The target is a high-potential iron-sulfur protein from Gammaproteobacteria, a small electron carrier. Its site is mostly loops, with some helix, and offers nonpolar side chains alongside backbone groups open to hydrogen bonding.

Target sequence: MPKIKESDPIAQSLKYVHDASSVDPAQRANPAADQTCANCALVQGPDGDEWRPCQIFPGKLVNAAGWCSVWAPQA

Starting design, an 84-residue minibinder: SDEEEEIKRMIKAAAYWALKVYAKKAKDEEIKRIAERAKDEYKEKIDKIPAGEAPDFVIKVQKLYNKGDADALEKLVDDFLAEF

At the start, binder helix 1 lies across target I10, L14, L42, I56 and the stretch from V70 to P73. Binder helix 3 meets target residues including L14, A29, Q35 and S69 to W71. None of these binders has been made or tested; all structures and binding effects are computed.

## Mutant 1: P55->L

With P55->L, the modelled complex seems far more loosely bound. Binder P55, in helix 3, rests against target L14, but the leucine mutant cannot be placed reliably on the target. Proline's compact ring or its backbone constraint may matter here. The starting design stays.

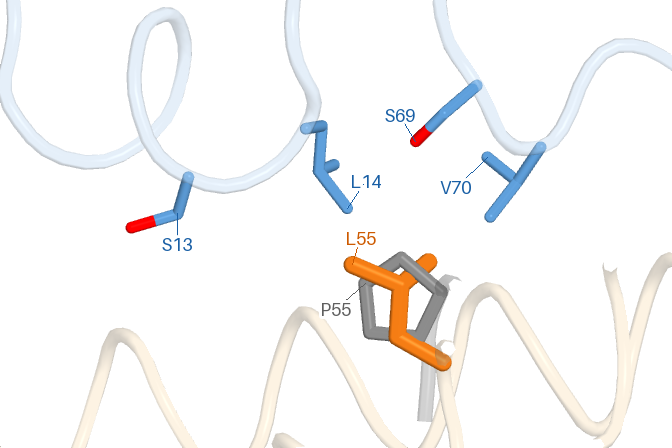
P55->L near target S13, L14, S69 and V70, with the old side chain gray, the new one orange and target residues blue. Throughout, dashed lines are the polar contacts of just the one model drawn; the text follows the consensus of the predictions, so the two can differ.

## Mutant 2: I59->Q

The predicted binding call for I59->Q is a large gain. The isoleucine in helix 3 only packs against target S69. Glutamine keeps that contact, reaches target A29 and hydrogen-bonds to the S69 backbone. That bond plausibly helps outweigh losses elsewhere, including the salt bridge from binder D56 to target K15. This becomes the best design so far.

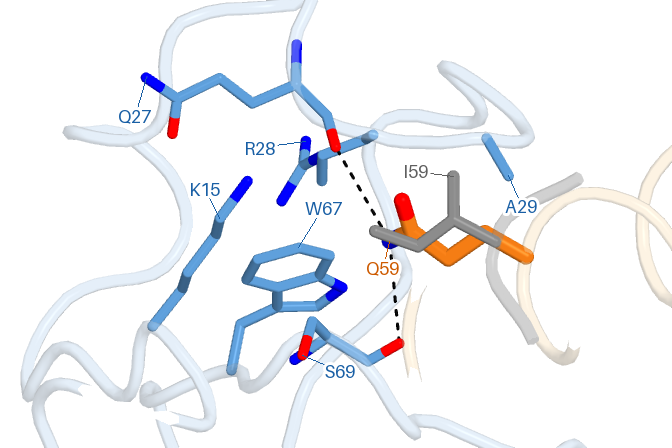
I59->Q with target K15, Q27, R28, A29, W67 and S69.

## Mutant 3: I11->M and Q59->N

If the binder takes I11->M and Q59->N, it is expected to bind much less strongly. In helix 1, methionine touches target S13 and L14 as isoleucine does. Asparagine leaves target A29 and S69 and bonds to the target Q27 backbone instead. The shorter amide may not reach S69, though neither swap is isolated. Both are dropped.

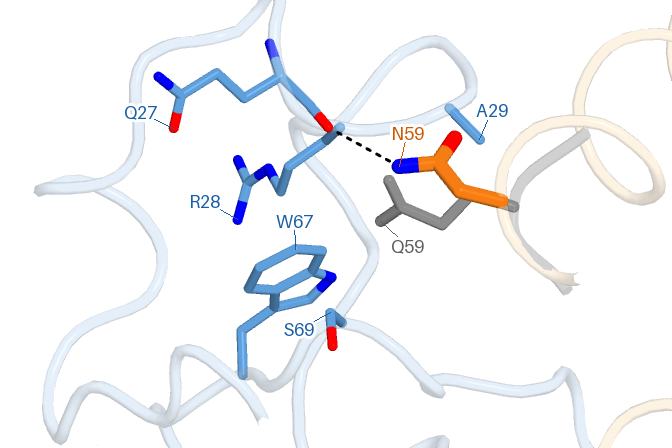
Q59->N with target Q27, R28, A29, W67 and S69.

## Mutant 4: P55->E

P55->E in the binder greatly weakens predicted binding. In the best design so far, the proline sits against target L14 and V70; with glutamate, no dependable binding arrangement emerges. A charge suits these nonpolar neighbours poorly, but leucine also fares badly, suggesting that losing proline is the shared problem.

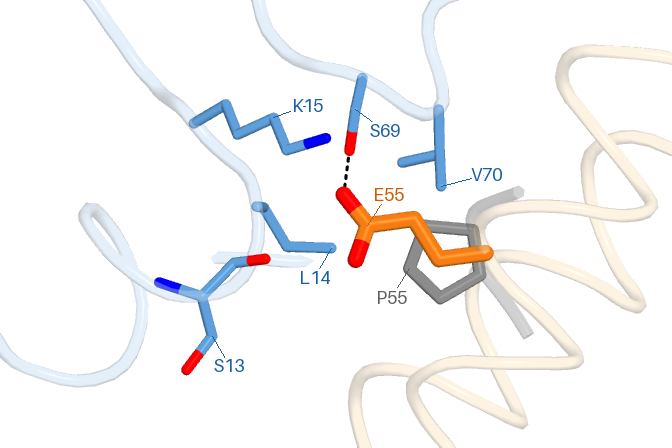
P55->E with target S13, L14, K15, S69 and V70.

## Mutant 5: K25->Y and Q62->V

Carrying K25->Y and Q62->V, the binder is severely impaired in predicted binding relative to the best design so far. It also docks differently. Binder position 25 moves from target P73 to P9, I10 and S13, while position 62 trades hydrogen bonds with target Q35 and the W71 backbone for contact with P58. Valine's side chain cannot make those bonds, but either swap could drive the shift.

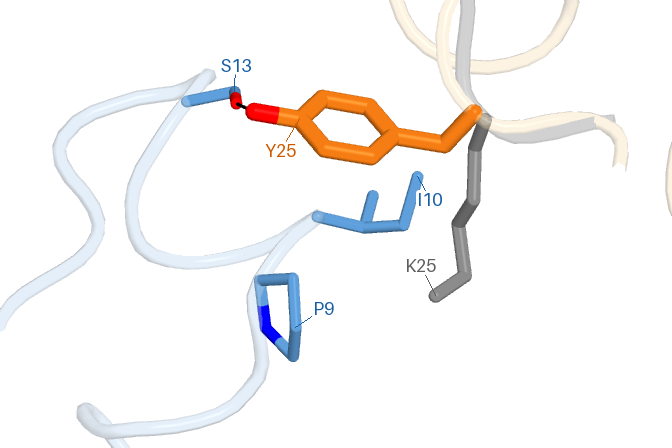
K25->Y with target P9, I10 and S13, the old binder overlaid on the new pose.

## Mutant 6: M10->W

M10->W is flagged as probably looser, in the model, than the best design so far. Tryptophan keeps this helix 1 position against target I10, adds P58 and bonds to the I56 backbone. However, binder I7 loses target P9 and I10. The bulky ring may gain its contacts at its neighbour's expense, and methionine stays.

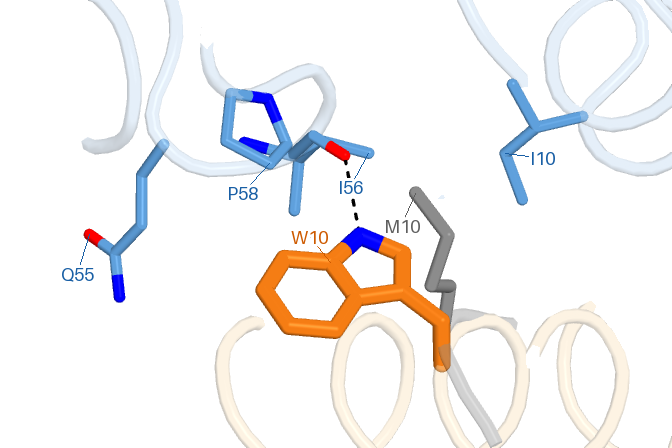
M10->W with target I10, Q55, I56 and P58.

## Mutant 7: Y22->F

With Y22->F, the computed complex seems much more loosely bound. The tyrosine in helix 1 bonds to the target W71 backbone and lies against A72 and P73. Phenylalanine holds no lasting contact, and binder W17 loses target L42 and I56. Only the hydroxyl is removed, so it probably helps seat the ring and the helix.

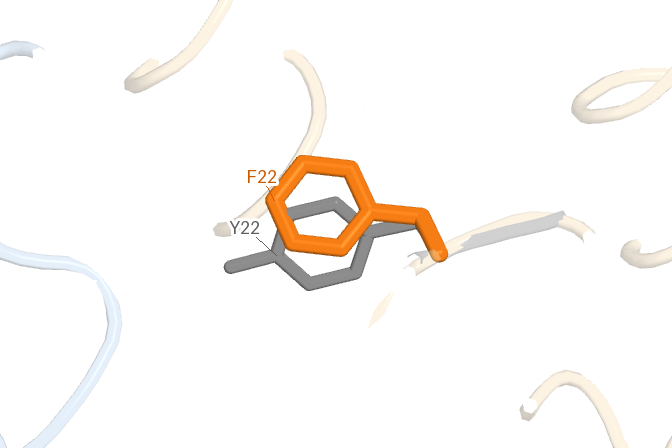
Y22->F, the old binder overlaid on the new pose, with no target residue near enough to draw.

## Mutant 8: Q62->H

The computed binding call for Q62->H is a large loss. In helix 3, histidine keeps the hydrogen bond to target Q35 and touches A29 and W71, but its backbone partner is target N30 instead of W71. Binder Y22 also loses its bond to W71. Which backbone group is engaged appears to matter.

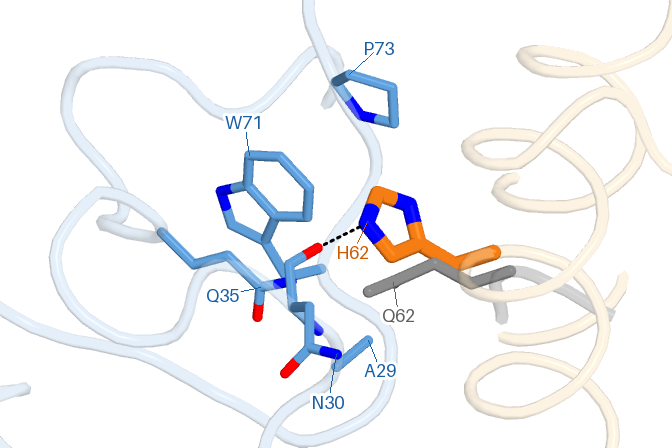
Q62->H with target A29, N30, Q35, W71 and P73.

## Mutant 9: A14->G and Q62->N

If edited by A14->G and Q62->N, the binder is predicted to bind far less strongly. Its placement becomes uncertain, leaving no new contacts to interpret. Glycine removes the methyl that meets target I56 and may loosen helix 1, while asparagine shortens the reach toward target Q35 and W71. Their effects cannot be separated.

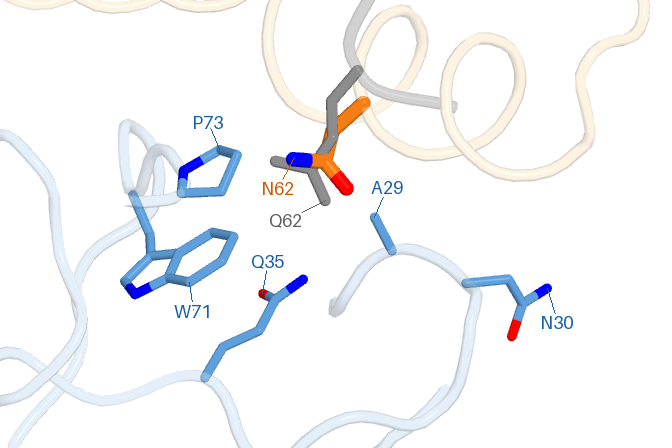
Q62->N with target A29, N30, Q35, W71 and P73.

## Mutant 10: Y22->M

Y22->M in the binder sharply weakens modelled binding. Methionine keeps neither the bond to the target W71 backbone nor the packing against A72 and P73. New contacts elsewhere, such as binder Q59 with target W67, do not compensate. As with phenylalanine, a nonpolar side chain alone seems insufficient.

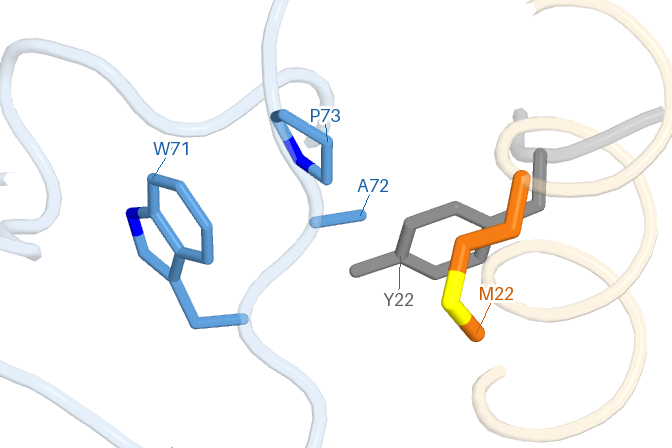
Y22->M with target W71, A72 and P73.

## Mutant 11: Q62->M

Carrying Q62->M, the binder is predicted to be greatly impaired relative to the best design so far. Methionine lies against target A29 and W71 but gives up the hydrogen bonds to Q35 and the W71 backbone. It is similar in length to glutamine, which points to the amide as the important feature.

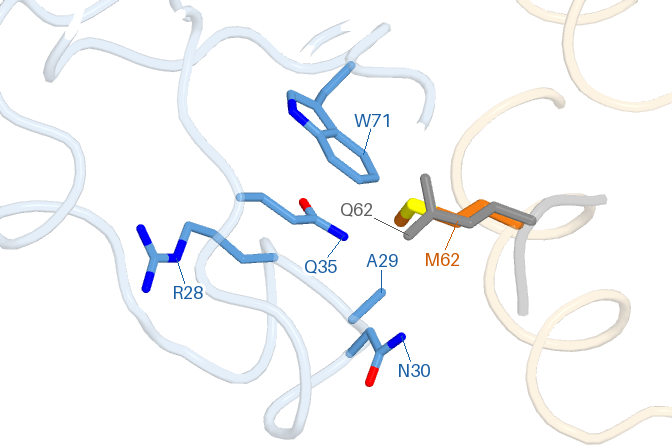
Q62->M with target R28, A29, N30, Q35 and W71.

## Mutant 12: I11->R

The prediction flags I11->R as probably much looser than the best design so far. Binder I11 nestles against target S13 and L14, whereas the arginine mutant has no trustworthy docked position. A long, charged side chain is likely costly to bury beside leucine.

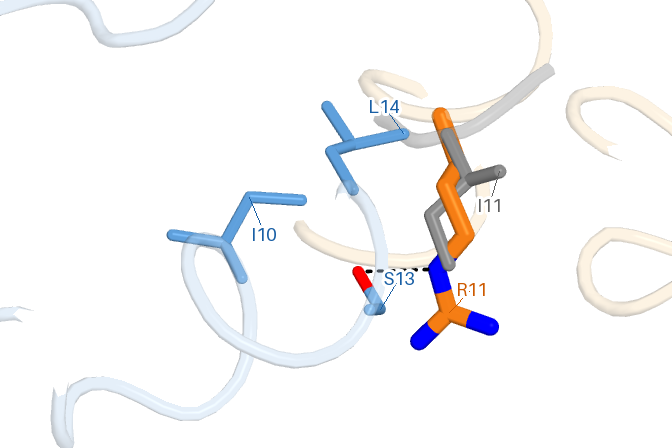
I11->R with target I10, S13 and L14.

## Mutant 13: I11->K

With I11->K, the predicted complex seems far more loosely bound. No reliable arrangement replaces isoleucine's fit against target S13 and L14. Lysine echoes arginine, supporting the inference that this patch disfavors a flexible, positively charged partner. I59->Q remains the only swap carried forward.

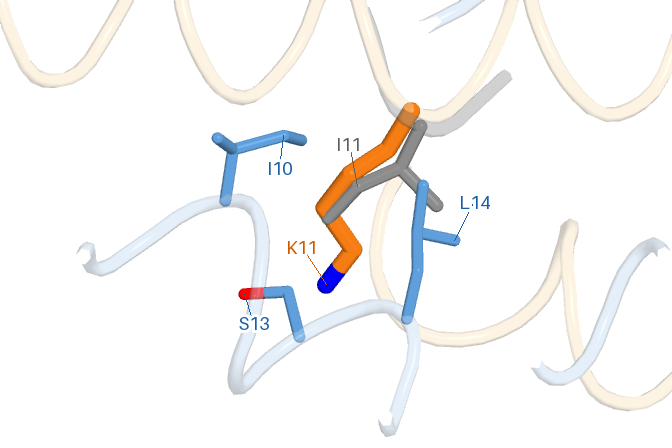
I11->K with target I10, S13 and L14.

## Mutant 14: A13->R and W17->L

The predicted binding call for A13->R with W17->L is a gain. Binder A13 has no persistent target contact, while arginine reaches from helix 1 to hydrogen-bond with the target Q55 backbone. Leucine covers target L42, Q55 and I56 as tryptophan does, and binder V21 now meets L42 too. The new bond, a closer fit or both may be responsible. The pair is carried forward.

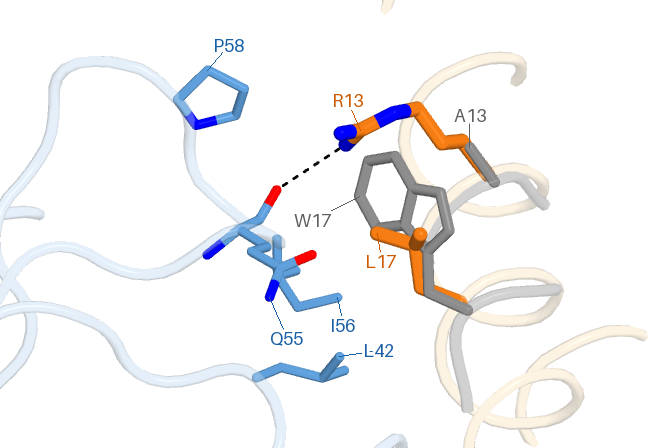
A13->R and W17->L with target L42, Q55, I56 and P58.

## Mutant 15: I7->A and M10->P

If the binder takes I7->A and M10->P, it is expected to bind much less strongly. Binder I7 covers target P9 and I10, whereas alanine only grazes I10. Proline still meets target I10, but binder I11 loses target L14. Reduced packing and a proline distorting helix 1 are both plausible causes. Neither swap is kept.

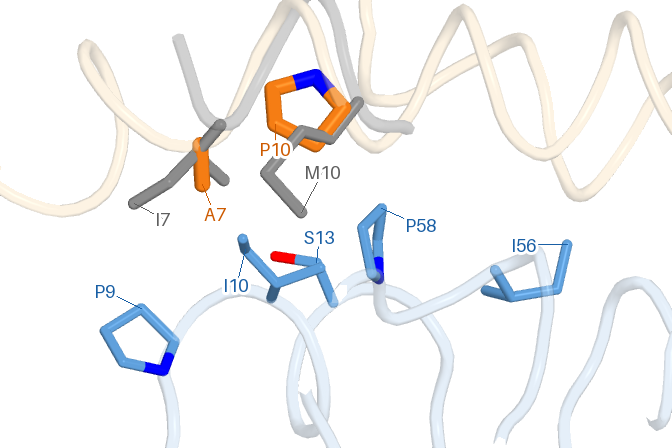
I7->A and M10->P with target P9, I10, S13, I56 and P58.

## Mutant 16: K25->V

K25->V in the binder strengthens predicted binding. The lysine in helix 1 touches target P73 and bonds to the Q74 backbone; valine instead rests against target A75. A compact nonpolar group may suit the target's chain end, though the contacts alone do not explain why this trade helps. The swap is kept.

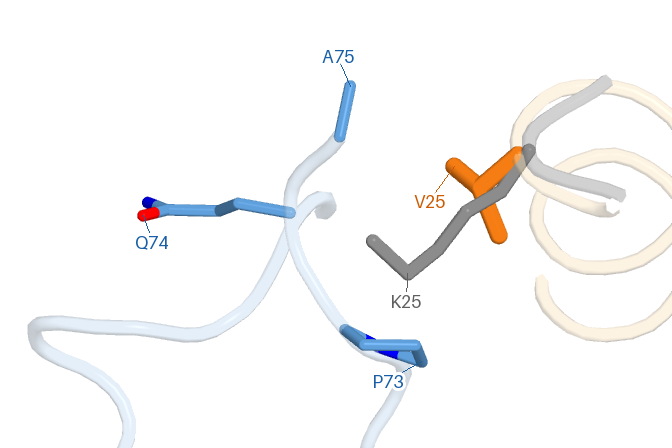
K25->V with target P73, Q74 and A75.

## The final design

The best design overall carries A13->R, W17->L, K25->V and I59->Q. It is predicted to bind far better than the start, with a confidently modelled interface.

Final sequence: SDEEEEIKRMIKRAAYLALKVYAKVAKDEEIKRIAERAKDEYKEKIDKIPAGEAPDFVQKVQKLYNKGDADALEKLVDDFLAEF

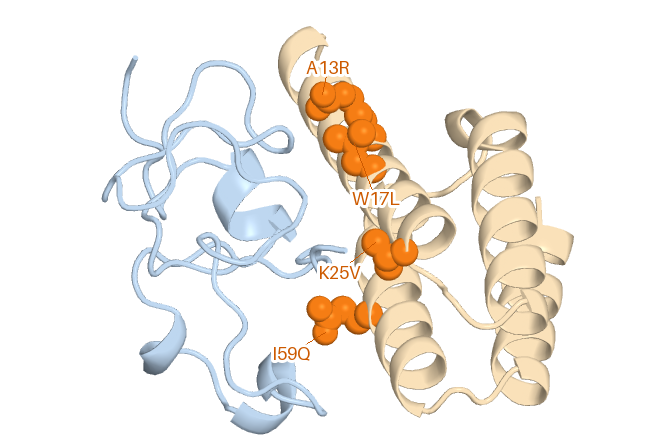
The whole final complex, with the target pale blue, the binder pale orange and side chains that differ from the start as orange spheres.

## What this target wants

The predictions favor a nonpolar face on binder helix 1: I7, M10 and I11 against the target helix from P9 to L14, A14 and L17 around target I56, V21 by target L42 and P73, and V25 at target A75. Binder R13 adds a bond to the target Q55 backbone, though its benefit is seen only together with L17.

They also favor polar groups that reach the target backbone. In helix 3, binder Q59 bonds to target S69, and binder Q62 to target W71 as well as the Q35 side chain. Binder position 22 prefers tyrosine to phenylalanine or methionine, although the final model shows it packing against target A72 and P73 without its earlier hydrogen bond. Binder P55 is favored beside target L14.

The predictions argue against positive charge at binder position 11, tryptophan at 10, leucine or glutamate at 55, and histidine or methionine at 62. Shorter amides at 59 or 62, and glycine or proline within helix 1, also look unfavorable, but that evidence comes only from paired swaps.